The binder covers a patch near the C-terminus of a HAD family phosphatase from Bdellovibrionota: the edge of a β-strand, a neighbouring helix and the loops around them. Structures and binding outcomes here are all computed predictions, with no measured affinities behind them.

The target sequence, which may be one domain of the protein: MIKTLFFDMDGTLVDTELAAAKAVEECFLRWNYQISAQDVGFVSGRTWGKAFDYLFEKYPPPGERESATEEVLETYRAKIETDLIEVAGVRECIRDLAKEYPLALVSGSYRREILSILDRLGIRDCFQVVLGAEDYPASKPAPDGYLKAMEILGAEAATTLVFEDSTAGVASALSAGMQVCVITSTNHHDADTRGAHYFIPDLSGVNRAWVKALMAVANSG

The starting design, a 64-residue minibinder: AELIGKIEFGDADVYFFRLDDGDRLVALKDKDGRSYFVPRVPDEEDLPPSYRELIKIYERVFRR

Here is the predicted structure of the unmutated complex.
């Protein structure tokens, strides 16, 4: 029986891949680089830290790395403010589930971006726990973020369902001993989801009745 | 949830459930025991009666 629900953010509640790509392209153009489509594509599915390590080696930024990093992130945040792409059903799903289940959000994004997005969706108060990249020592695929959320909530791995979309996120949740539901509509890069238990296109129709039905679905056959 | 129907399709089975809120849930279980859920259409009490329409939905959504 599922008692607690954990969520990733990027690719699971919102689709931020395009905004990230555009922010990179615009900033590098301002720095007089015509960054290749292949190099813009490198950003997809990777953390900002890994993306900057790769891109700044090929395209040295003006001035200090920290200033260049912040310029890209500020551009990205502005695009999210203007053109946030929601996973279908996210607001209704989270609001309904919060009526019965403790919810945690565990993301590789920085806390500033996480809180801005949750406020924009009007669902920040639905989460008892919100963990960003700053809040746990090892990033996905290590289980640290999900295990920390579990500890804070006093939850058990065997009764926790994680919603994820990415290779690293699925591996993280499985390594924590949790059940995993994969969001497939945001799978722009053929994520490796081996070991995941449930697959849905988006959050449309995901609610308390859906979660309660998972036991019956698992036992059929 | 109440199981209301089952259709066999190749190596997979398709299950129809009525949920506690009255909505319907369509799940496909593959040979490895993984469960895939098709999009629900609100207020439609009779989903398409043929498994061909369900398979088209599955192929559109899950078979990339």
């Amino acid at each position: 029986m599922i008692k607690t629900l954990f969520f990733d953010m990027d690719g699971t509640l919102v689709d931020t891949e395009l905004a990230a790509a555009k922010a990179v392209e615009e900033c590098f153009l301002r720095w007089n680089y015509q960054i290749s489509a292949q190099d813009v594509g490198f950003v997809s599915g990777r953390t900002w830290g890994k993306a900057f390590d790769y891109l700044f080696e090929k395209y040295p930024p003006p001035g200090e790395r920290e200033s260049a990093t912040e310029e890209v992130l500020e551009t990205y945040r502005a695009k999210i403010e203007t053109d946030l792409i929601e996973v279908a059903g996210v607001r209704e799903c989270i609001r309904d589930l919060a009526k019965e289940y403790p919810l945690a959000l565990v993301s590789g994004s920085y806390r500033r971006e996480i809180l801005s997005i949750l406020d924009r969706l009007g669902i920040r108060d639905c989460f008892q726990v919100v963990l960003g990249a700053e809040d746990y020592p090892a990033s996905k695929p290590a289980p640290d973020g999900y295990l920390k959320a579990m500890e804070i909530l006093g939850a058990e791995a065997a009764t926790t369902l994680v919603f994820e979309d990415s290779t690293a996120g699925v591996a993280s949740a499985l390594s924590a001993g949790m059940q995993v539901c994969v969001i497939t509509s945001t799978n722009h890069h053929d994520a490796d989801t081996r070991g995941a238990h449930y697959f849905i296109p988006d959050l449309s129709g995901v609610n308390r009745a859906w979660v309660k039905a998972l036991m019956a679905v698992a036992n059929s056959g | 949830a109440e199981l209301i129907g089952k259709i066999e399709f190749g190596d997979a089975d398709v299950y129809f459930f009525r949920l506690d809120d009255g909505d319907r849930l369509v799940a496909l279980k593959d040979k490895d025991g993984r469960s895939y859920f098709v999009p629900r259409v609100p207020d439609e009490e009779d989903l398409p009666p043929s498994y061909r329409e369900l398979i088209k939905i599955y192929e559109r959504v899950f078979r990339r």

The binder's fourth strand pairs with the target's edge strand through backbone hydrogen bonds, from Ser35 to target His197 and Phe199 and from Phe37 to target Phe199. Its second and third strands face the target helix, which runs from Ala209 to Asn219. Swaps are always in the binder, and the residues they touch are the target's. Each trial builds on and is compared with the current lead, initially the starting design.

Trial 1 makes Leu25Met, Arg40Leu and Arg64Lys. Leu25 rests on Trp210, Arg40 touches Gly205 and hydrogen-bonds to its backbone, and Arg64 has no steady contact. With these swaps built in, the target is predicted to find the binder a looser partner. No reliable binding position emerges. Leucine cannot make arginine's side-chain hydrogen bond and methionine is more flexible than leucine, but neither cost is isolated.

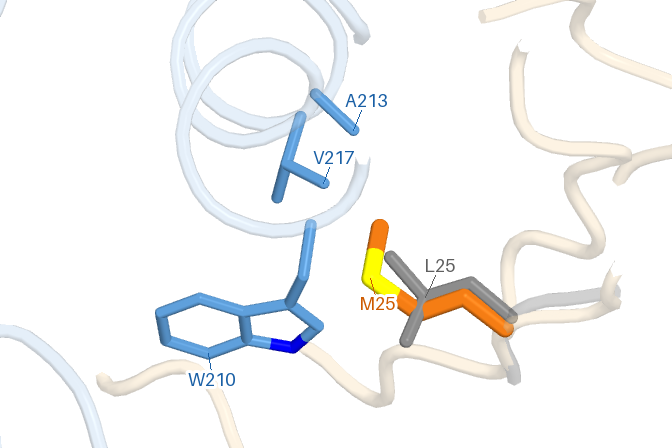
Leu25Met beside target Trp210, Ala213 and Val217, with the old side chain gray, the new one orange and target residues blue. Each close-up shows one of several predicted models, with close polar atoms joined by dashes; the text goes by what most predictions agree on, which may be fewer bonds.

Trial 2 combines Phe17Met, Leu25Tyr and Lys29Ile. Phe17 lies against Ala216 and Val217, Leu25 against Trp210, and Lys29 hydrogen-bonds to the backbone of Val217, Ala218 and Ser220. The computed call is weakened binding, and the binder's placement is uncertain. Isoleucine cannot donate to the carbonyls exposed at the helix end, and tyrosine may crowd the helix face.

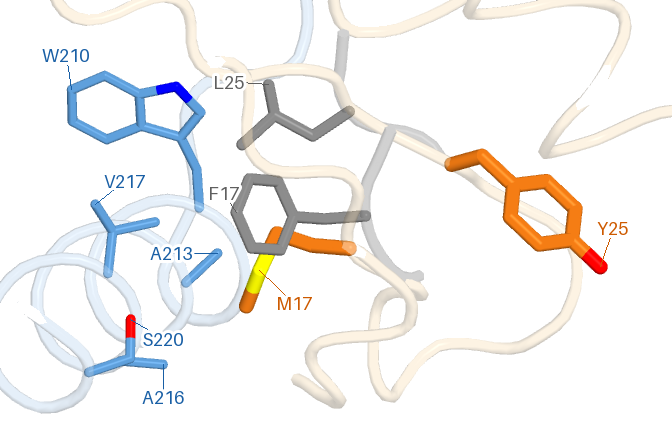
Phe17Met and Leu25Tyr near target Trp210, Ala213, Ala216, Val217 and Ser220.

Trial 3 makes Asp13Asn and Ser35Val. Asp13 has no steady contact, while Ser35 pairs with the edge strand and touches Tyr198. The modelled interface is plausibly more stable, and this design becomes the current lead. Val35 keeps serine's contacts and adds Val217, although Lys29 loses its bond to Val217 and Arg40 no longer lies against Gly205. Valine favors β-strands and offers nonpolar surface between the target's strand and helix, so it is the likelier contributor. Asn13 makes no steady contact, but its share is not separated.

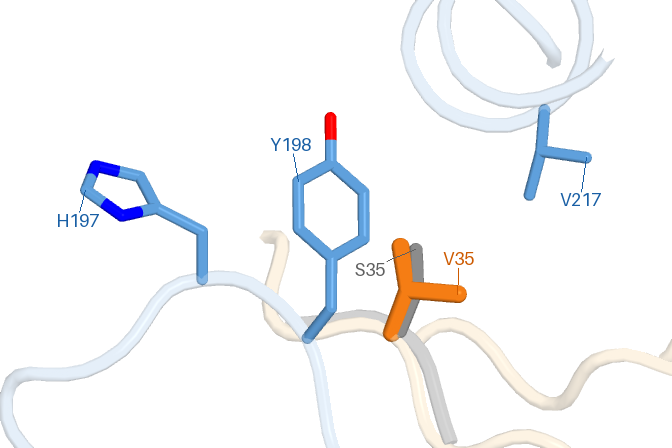
Ser35Val with target His197, Tyr198 and Val217.

Trial 4 brings in Ala1Pro, Leu3Phe and Ile57Arg. Of the old residues, only Ala1 holds a steady contact, with Ala213. Predicted binding is stronger than for the current lead, so all three swaps carry forward. Pro1 stays on Ala213, and Phe3 and Arg57 have no steady partners. Elsewhere, Leu19 gains Trp210 and Arg64 gains Thr184. The binder may sit a little differently, but the swapped residues' own contacts do not explain the gain.

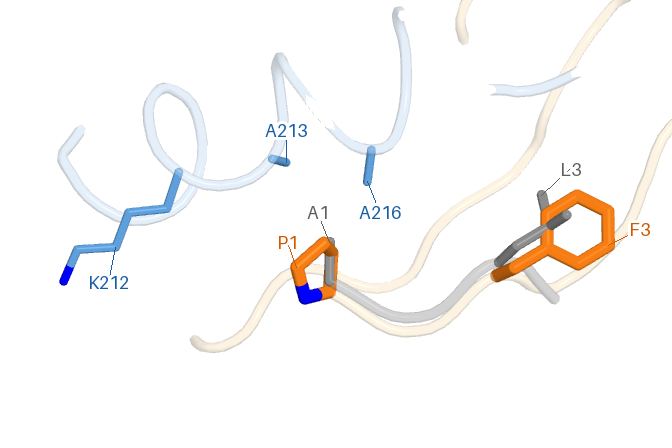
Ala1Pro and Leu3Phe near target Lys212, Ala213 and Ala216.

Trial 5 makes Val14Ile and Arg34Lys. Val14 has no steady contact. In the current lead, Arg34 lies along Arg194 and Phe199 and hydrogen-bonds to the Arg194 backbone. The pair is predicted to make the binder less potent at binding. Lys34 keeps only Phe199, Ile14 finds no steady partner, and Arg64 leaves Thr184. Lysine preserves the charge, so arginine's reach and broad hydrogen-bonding group may be what is missed.

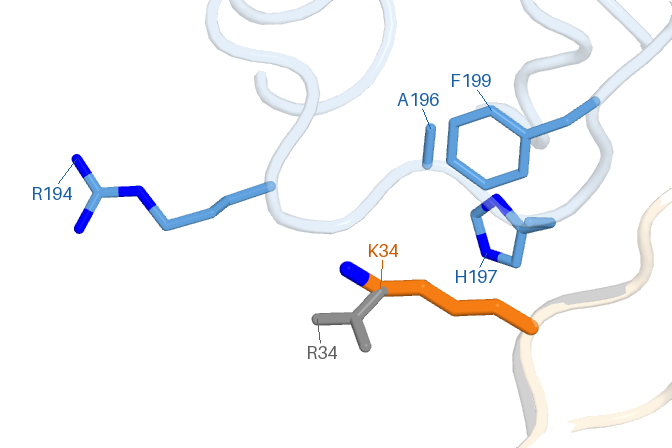
Arg34Lys with target Arg194, Ala196, His197 and Phe199.

Trial 6 combines Tyr15His, Lys29Leu and Arg34Val. Tyr15 touches Ser220, Lys29 bonds to the backbone of Ala218 and Ser220, and Arg34 contacts Arg194 and Phe199. The target is expected to find this variant a far looser partner, and no dependable complex is modelled. Two long hydrogen-bond donors become nonpolar at once, which probably leaves target backbone groups unpartnered on both sides of the patch.

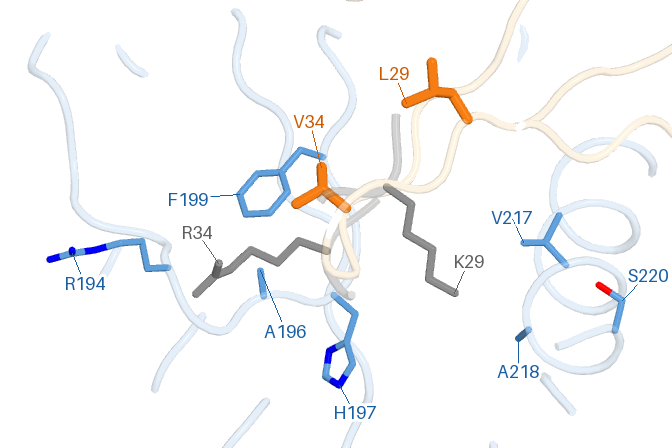
Arg34Val and Lys29Leu near target Arg194, Ala196, His197, Phe199, Val217, Ala218 and Ser220.

Trial 7 makes Val35Met and Phe37Tyr, both in the pairing strand. Val35 touches Tyr198 and Val217, and Phe37 nestles among Tyr198, Ile200, Trp210, Leu214 and Val217. The prediction is greatly weakened binding, with no clear docking position. Tyrosine would push a hydroxyl into a largely nonpolar pocket, and methionine lacks valine's compact, branched shape. Either could disturb the pairing.

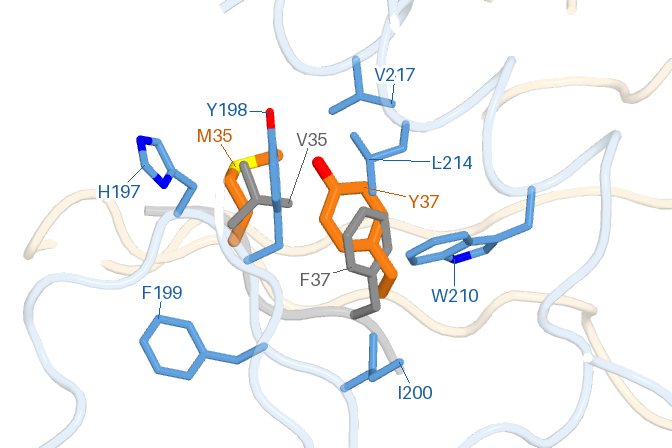
Phe37Tyr and Val35Met among target His197, Tyr198, Phe199, Ile200, Trp210, Leu214 and Val217.

Trial 8 combines Leu19Phe, Phe37Tyr and Arg64Leu. Leu19 rests on Ala209 and Trp210, Phe37 fills its pocket, and Arg64 touches Thr184. The modelled interface is plausibly much less stable, and its geometry is unresolved. Tyr37 is shared with the previous trial, which adds to the suspicion against its hydroxyl, though a ring at 19 could also crowd the helix.

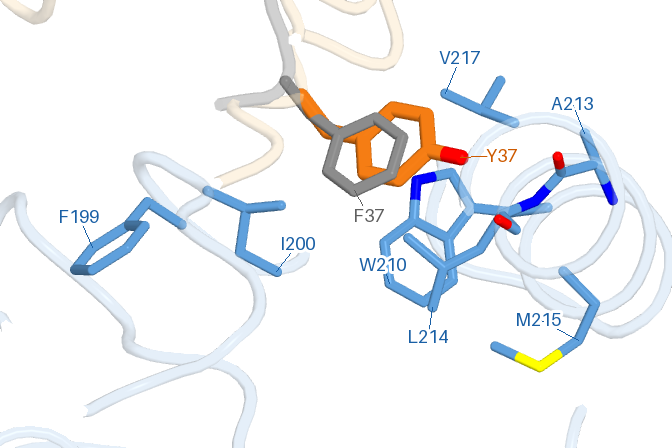
Phe37Tyr among target Phe199, Ile200, Trp210, Ala213, Leu214, Met215 and Val217.

Trial 9 makes Phe17Val and Asp20Ser. Phe17 covers Ala216 and Val217, while Asp20 only grazes Ala209. With both in place, computed binding is weaker than for the current lead. Ser20 still grazes Ala209, and Val17 merely brushes Ala213 and Val217. Phe3 picks up Ala216 and Val217, and Ala27 picks up Val217, but Leu19 loses Trp210, Phe37 loses Val217 and Arg64 loses Thr184. Valine is probably too short to cover this stretch of helix.

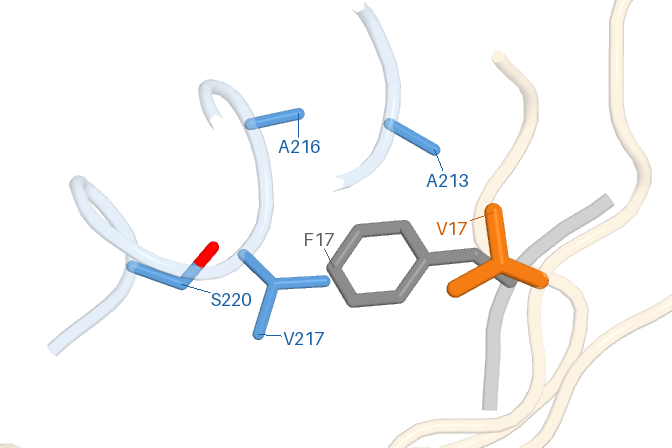
Phe17Val facing target Ala213, Ala216, Val217 and Ser220.

Trial 10 makes Tyr36Leu and Phe37Met. Tyr36 lies against Phe199, and Phe37 occupies the pocket between strand and helix. By prediction, the swaps leave the binder far less potent at binding, without a settled position on the target. Both replacements are hydrophobic, which suggests that the flat, rigid shape of one or both rings matters too.

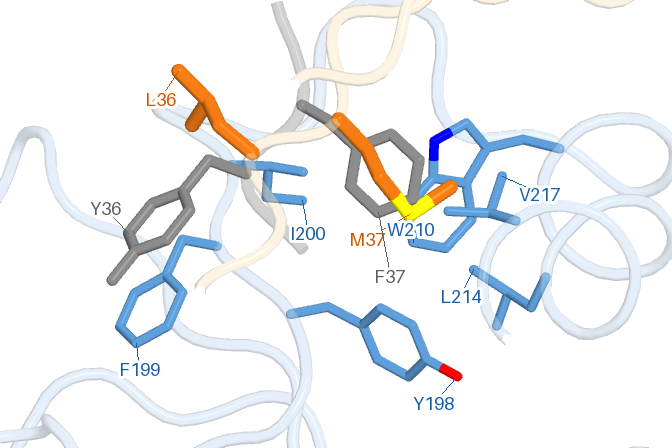
Phe37Met and Tyr36Leu near target Tyr198, Phe199, Ile200, Trp210, Leu214 and Val217.

Trial 11 makes Pro1Asp and Lys29Tyr. Pro1 touches Ala213, and Lys29 bonds to the backbone of Ala218 and Ser220. The target is predicted to find this a much looser partner, and the binder cannot be placed reliably. A helix's C-terminal end carries a partial negative charge, which should suit lysine better than tyrosine. Aspartate beside nonpolar Ala213 may add to the cost.

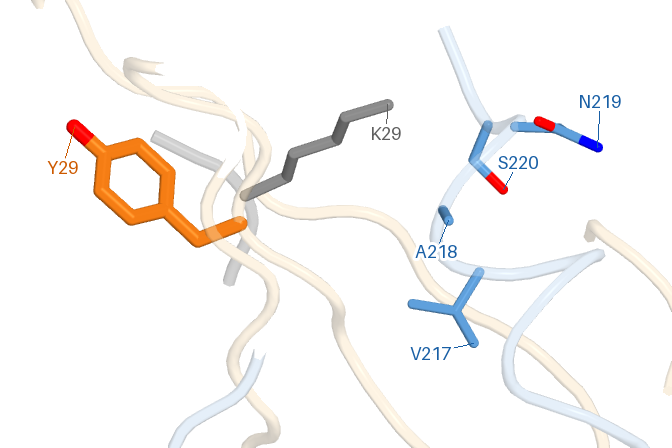
Lys29Tyr, laid onto the earlier design's pose, near target Val217, Ala218, Asn219 and Ser220.

Trial 12 combines Phe17Leu, Val35Ile and Val61Leu. Phe17 covers Ala216 and Val217, Val35 touches Tyr198 and Val217, and Val61 skims Pro201. The computed binding call is about unchanged, and the current lead stays. Leu17 keeps only Val217, Ile35 retains valine's contacts and adds Ala218, and Leu61 has no steady partner. Pro1 gains Lys212, and Phe3 gains Ala216 and Val217, while Leu19, Phe37 and Arg64 lose the same contacts as in trial 9. Gains and losses may cancel, with leucine filling more of phenylalanine's space than valine does.

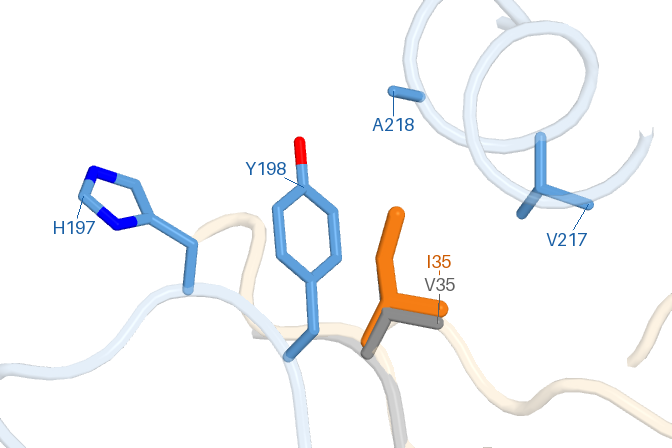
Val35Ile with target His197, Tyr198, Val217 and Ala218.

Trial 13 makes Pro1Ala and Asp21Glu. Pro1 touches Ala213, and Asp21 hydrogen-bonds to Asn207 while resting on Ala209. The predicted interface is plausibly far less stable. Ala1 keeps Ala213, but Glu21 has no steady contact, Leu19 leaves Trp210 and Arg64 leaves Thr184. Glutamate's extra methylene probably carries the carboxylate out of position for Asn207, although undoing the proline may also count.

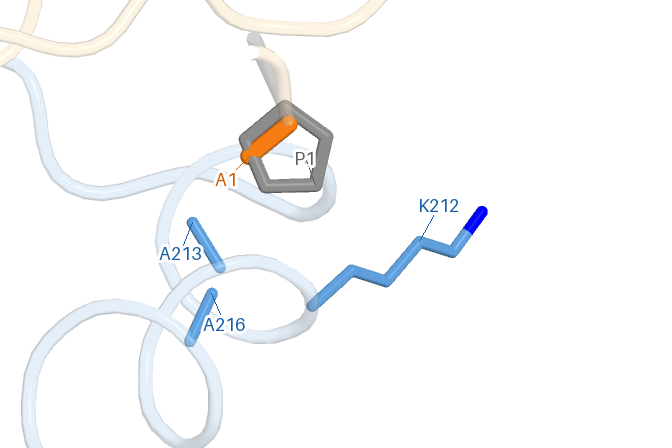
Pro1Ala near target Lys212, Ala213 and Ala216.

Trial 14 combines Ala27Ile, Arg34Asn and Val35Ile. Ala27 just reaches Val217, Arg34 contacts Arg194 and Phe199, and Val35 pairs with the edge strand beside Tyr198 and Val217. Binding is expected to be much weaker than for the current lead, and no trustworthy arrangement is found. Ile35 is tolerated in trial 12, so suspicion falls on the shorter side chain at 34, or on two isoleucines crowding Val217.

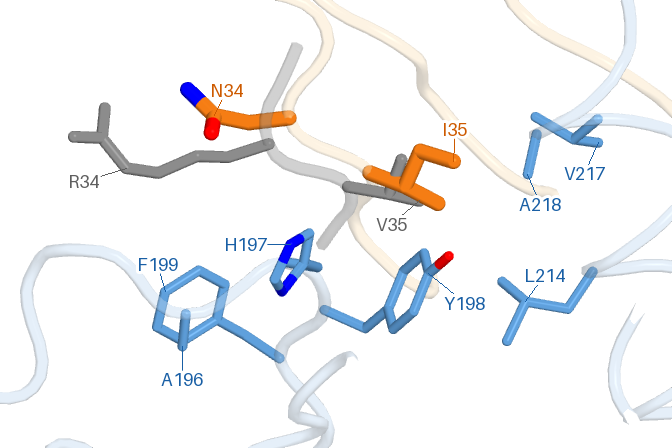
Val35Ile and Arg34Asn near target Ala196, His197, Tyr198, Phe199, Leu214, Val217 and Ala218.

Trial 15 makes Arg34His, Tyr36His and Phe37Leu. Arg34 and Tyr36 both lie on Phe199, Arg34 also bonds to Arg194, and Phe37 fills the pocket. These swaps are predicted to render the binder much less potent at binding, and its position is undetermined. All three side chains shrink, probably uncovering Phe199 and underfilling the pocket together.

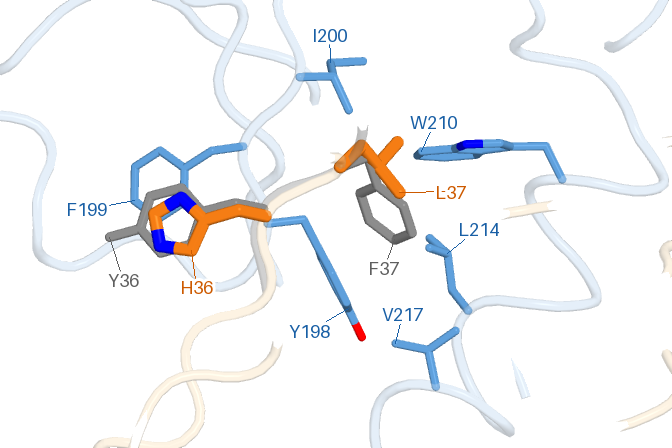
Phe37Leu and Tyr36His near target Tyr198, Phe199, Ile200, Trp210, Leu214 and Val217.

Trial 16 combines Leu19Tyr, Gly33Glu and Val61Ala. Leu19 rests on Ala209 and Trp210, while Gly33 brushes His197 and Val61 brushes Pro201. The target is expected to find this variant a far looser partner, with no convincing bound structure. As in trial 8, a ring at 19 may be too bulky. Replacing glycine could also strain the start of the pairing strand.

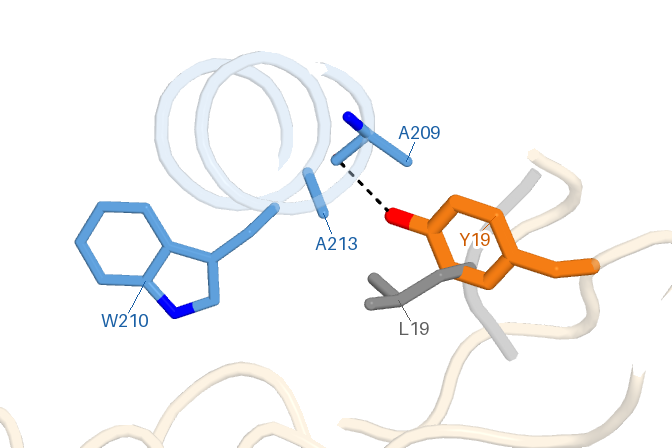
Leu19Tyr facing target Ala209, Trp210 and Ala213.

Trial 17 makes Arg40Pro and Pro48Glu. Neither old residue has a steady contact in the current lead. The prediction is greatly improved binding, and both swaps are kept. Pro40 settles against Gly205, neighbouring Pro39 gains Ser204, and Arg64 leaves Thr184. Consecutive prolines may stiffen the loop in a shape that fits the target, which Leu40 in trial 1 would not do. Glu48 has no steady contact but could steady the binder's own helix, so the credit cannot be divided.

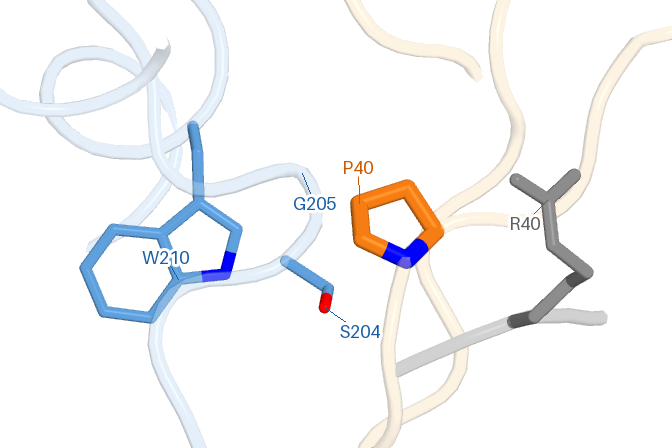
Arg40Pro with target Ser204, Gly205 and Trp210.

The design from trial 17 is the best overall, with a confidently modelled interface and far stronger predicted binding than the start. It carries Ala1Pro, Leu3Phe, Asp13Asn, Ser35Val, Arg40Pro, Pro48Glu and Ile57Arg.

Its sequence: PEFIGKIEFGDANVYFFRLDDGDRLVALKDKDGRVYFVPPVPDEEDLEPSYRELIKRYERVFRR

In this complex, binder Arg57 touches Pro201, Phe62 joins Arg34 and Tyr36 on Phe199, and Leu25 rests on Val217. Arg34 no longer bonds to target Arg194, and binder Arg64 sits near that residue's like charge, a possible repulsion.

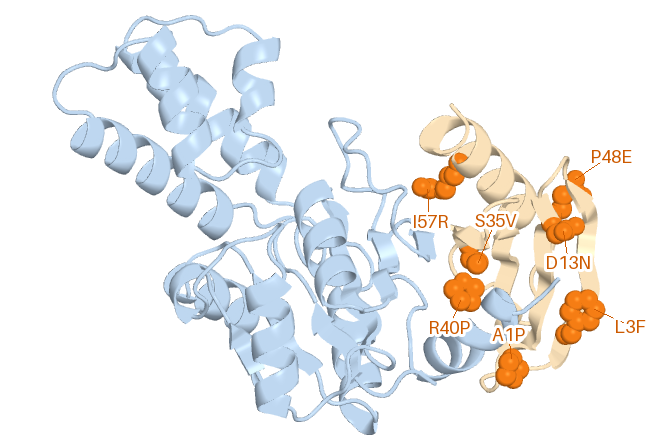
The whole final complex, with the target pale blue, the binder pale orange and side chains that differ from the start as orange spheres.

The predictions favor a binder that extends the target's sheet at His197 and Phe199, though the evidence for any one position comes from combined swaps. On the pairing strand they favor a β-branched hydrophobic residue at 35, arginine at 34 and tyrosine at 36 over target Phe199, and phenylalanine at 37 in the pocket of Tyr198, Ile200, Trp210 and Leu214. Along the target helix they favor phenylalanine or possibly leucine at 17 and leucines at 19 and 25, with Asp21 bonding to Asn207 at one end and Lys29 to backbone carbonyls at the other. Prolines at 39 and 40 appear to suit the target loop from Pro201 to Gly205. They disfavor designs that replace Phe37, shorten Arg34, remove the charge at 29, lengthen Asp21, shrink 17 to valine or put rings at 19 or 25.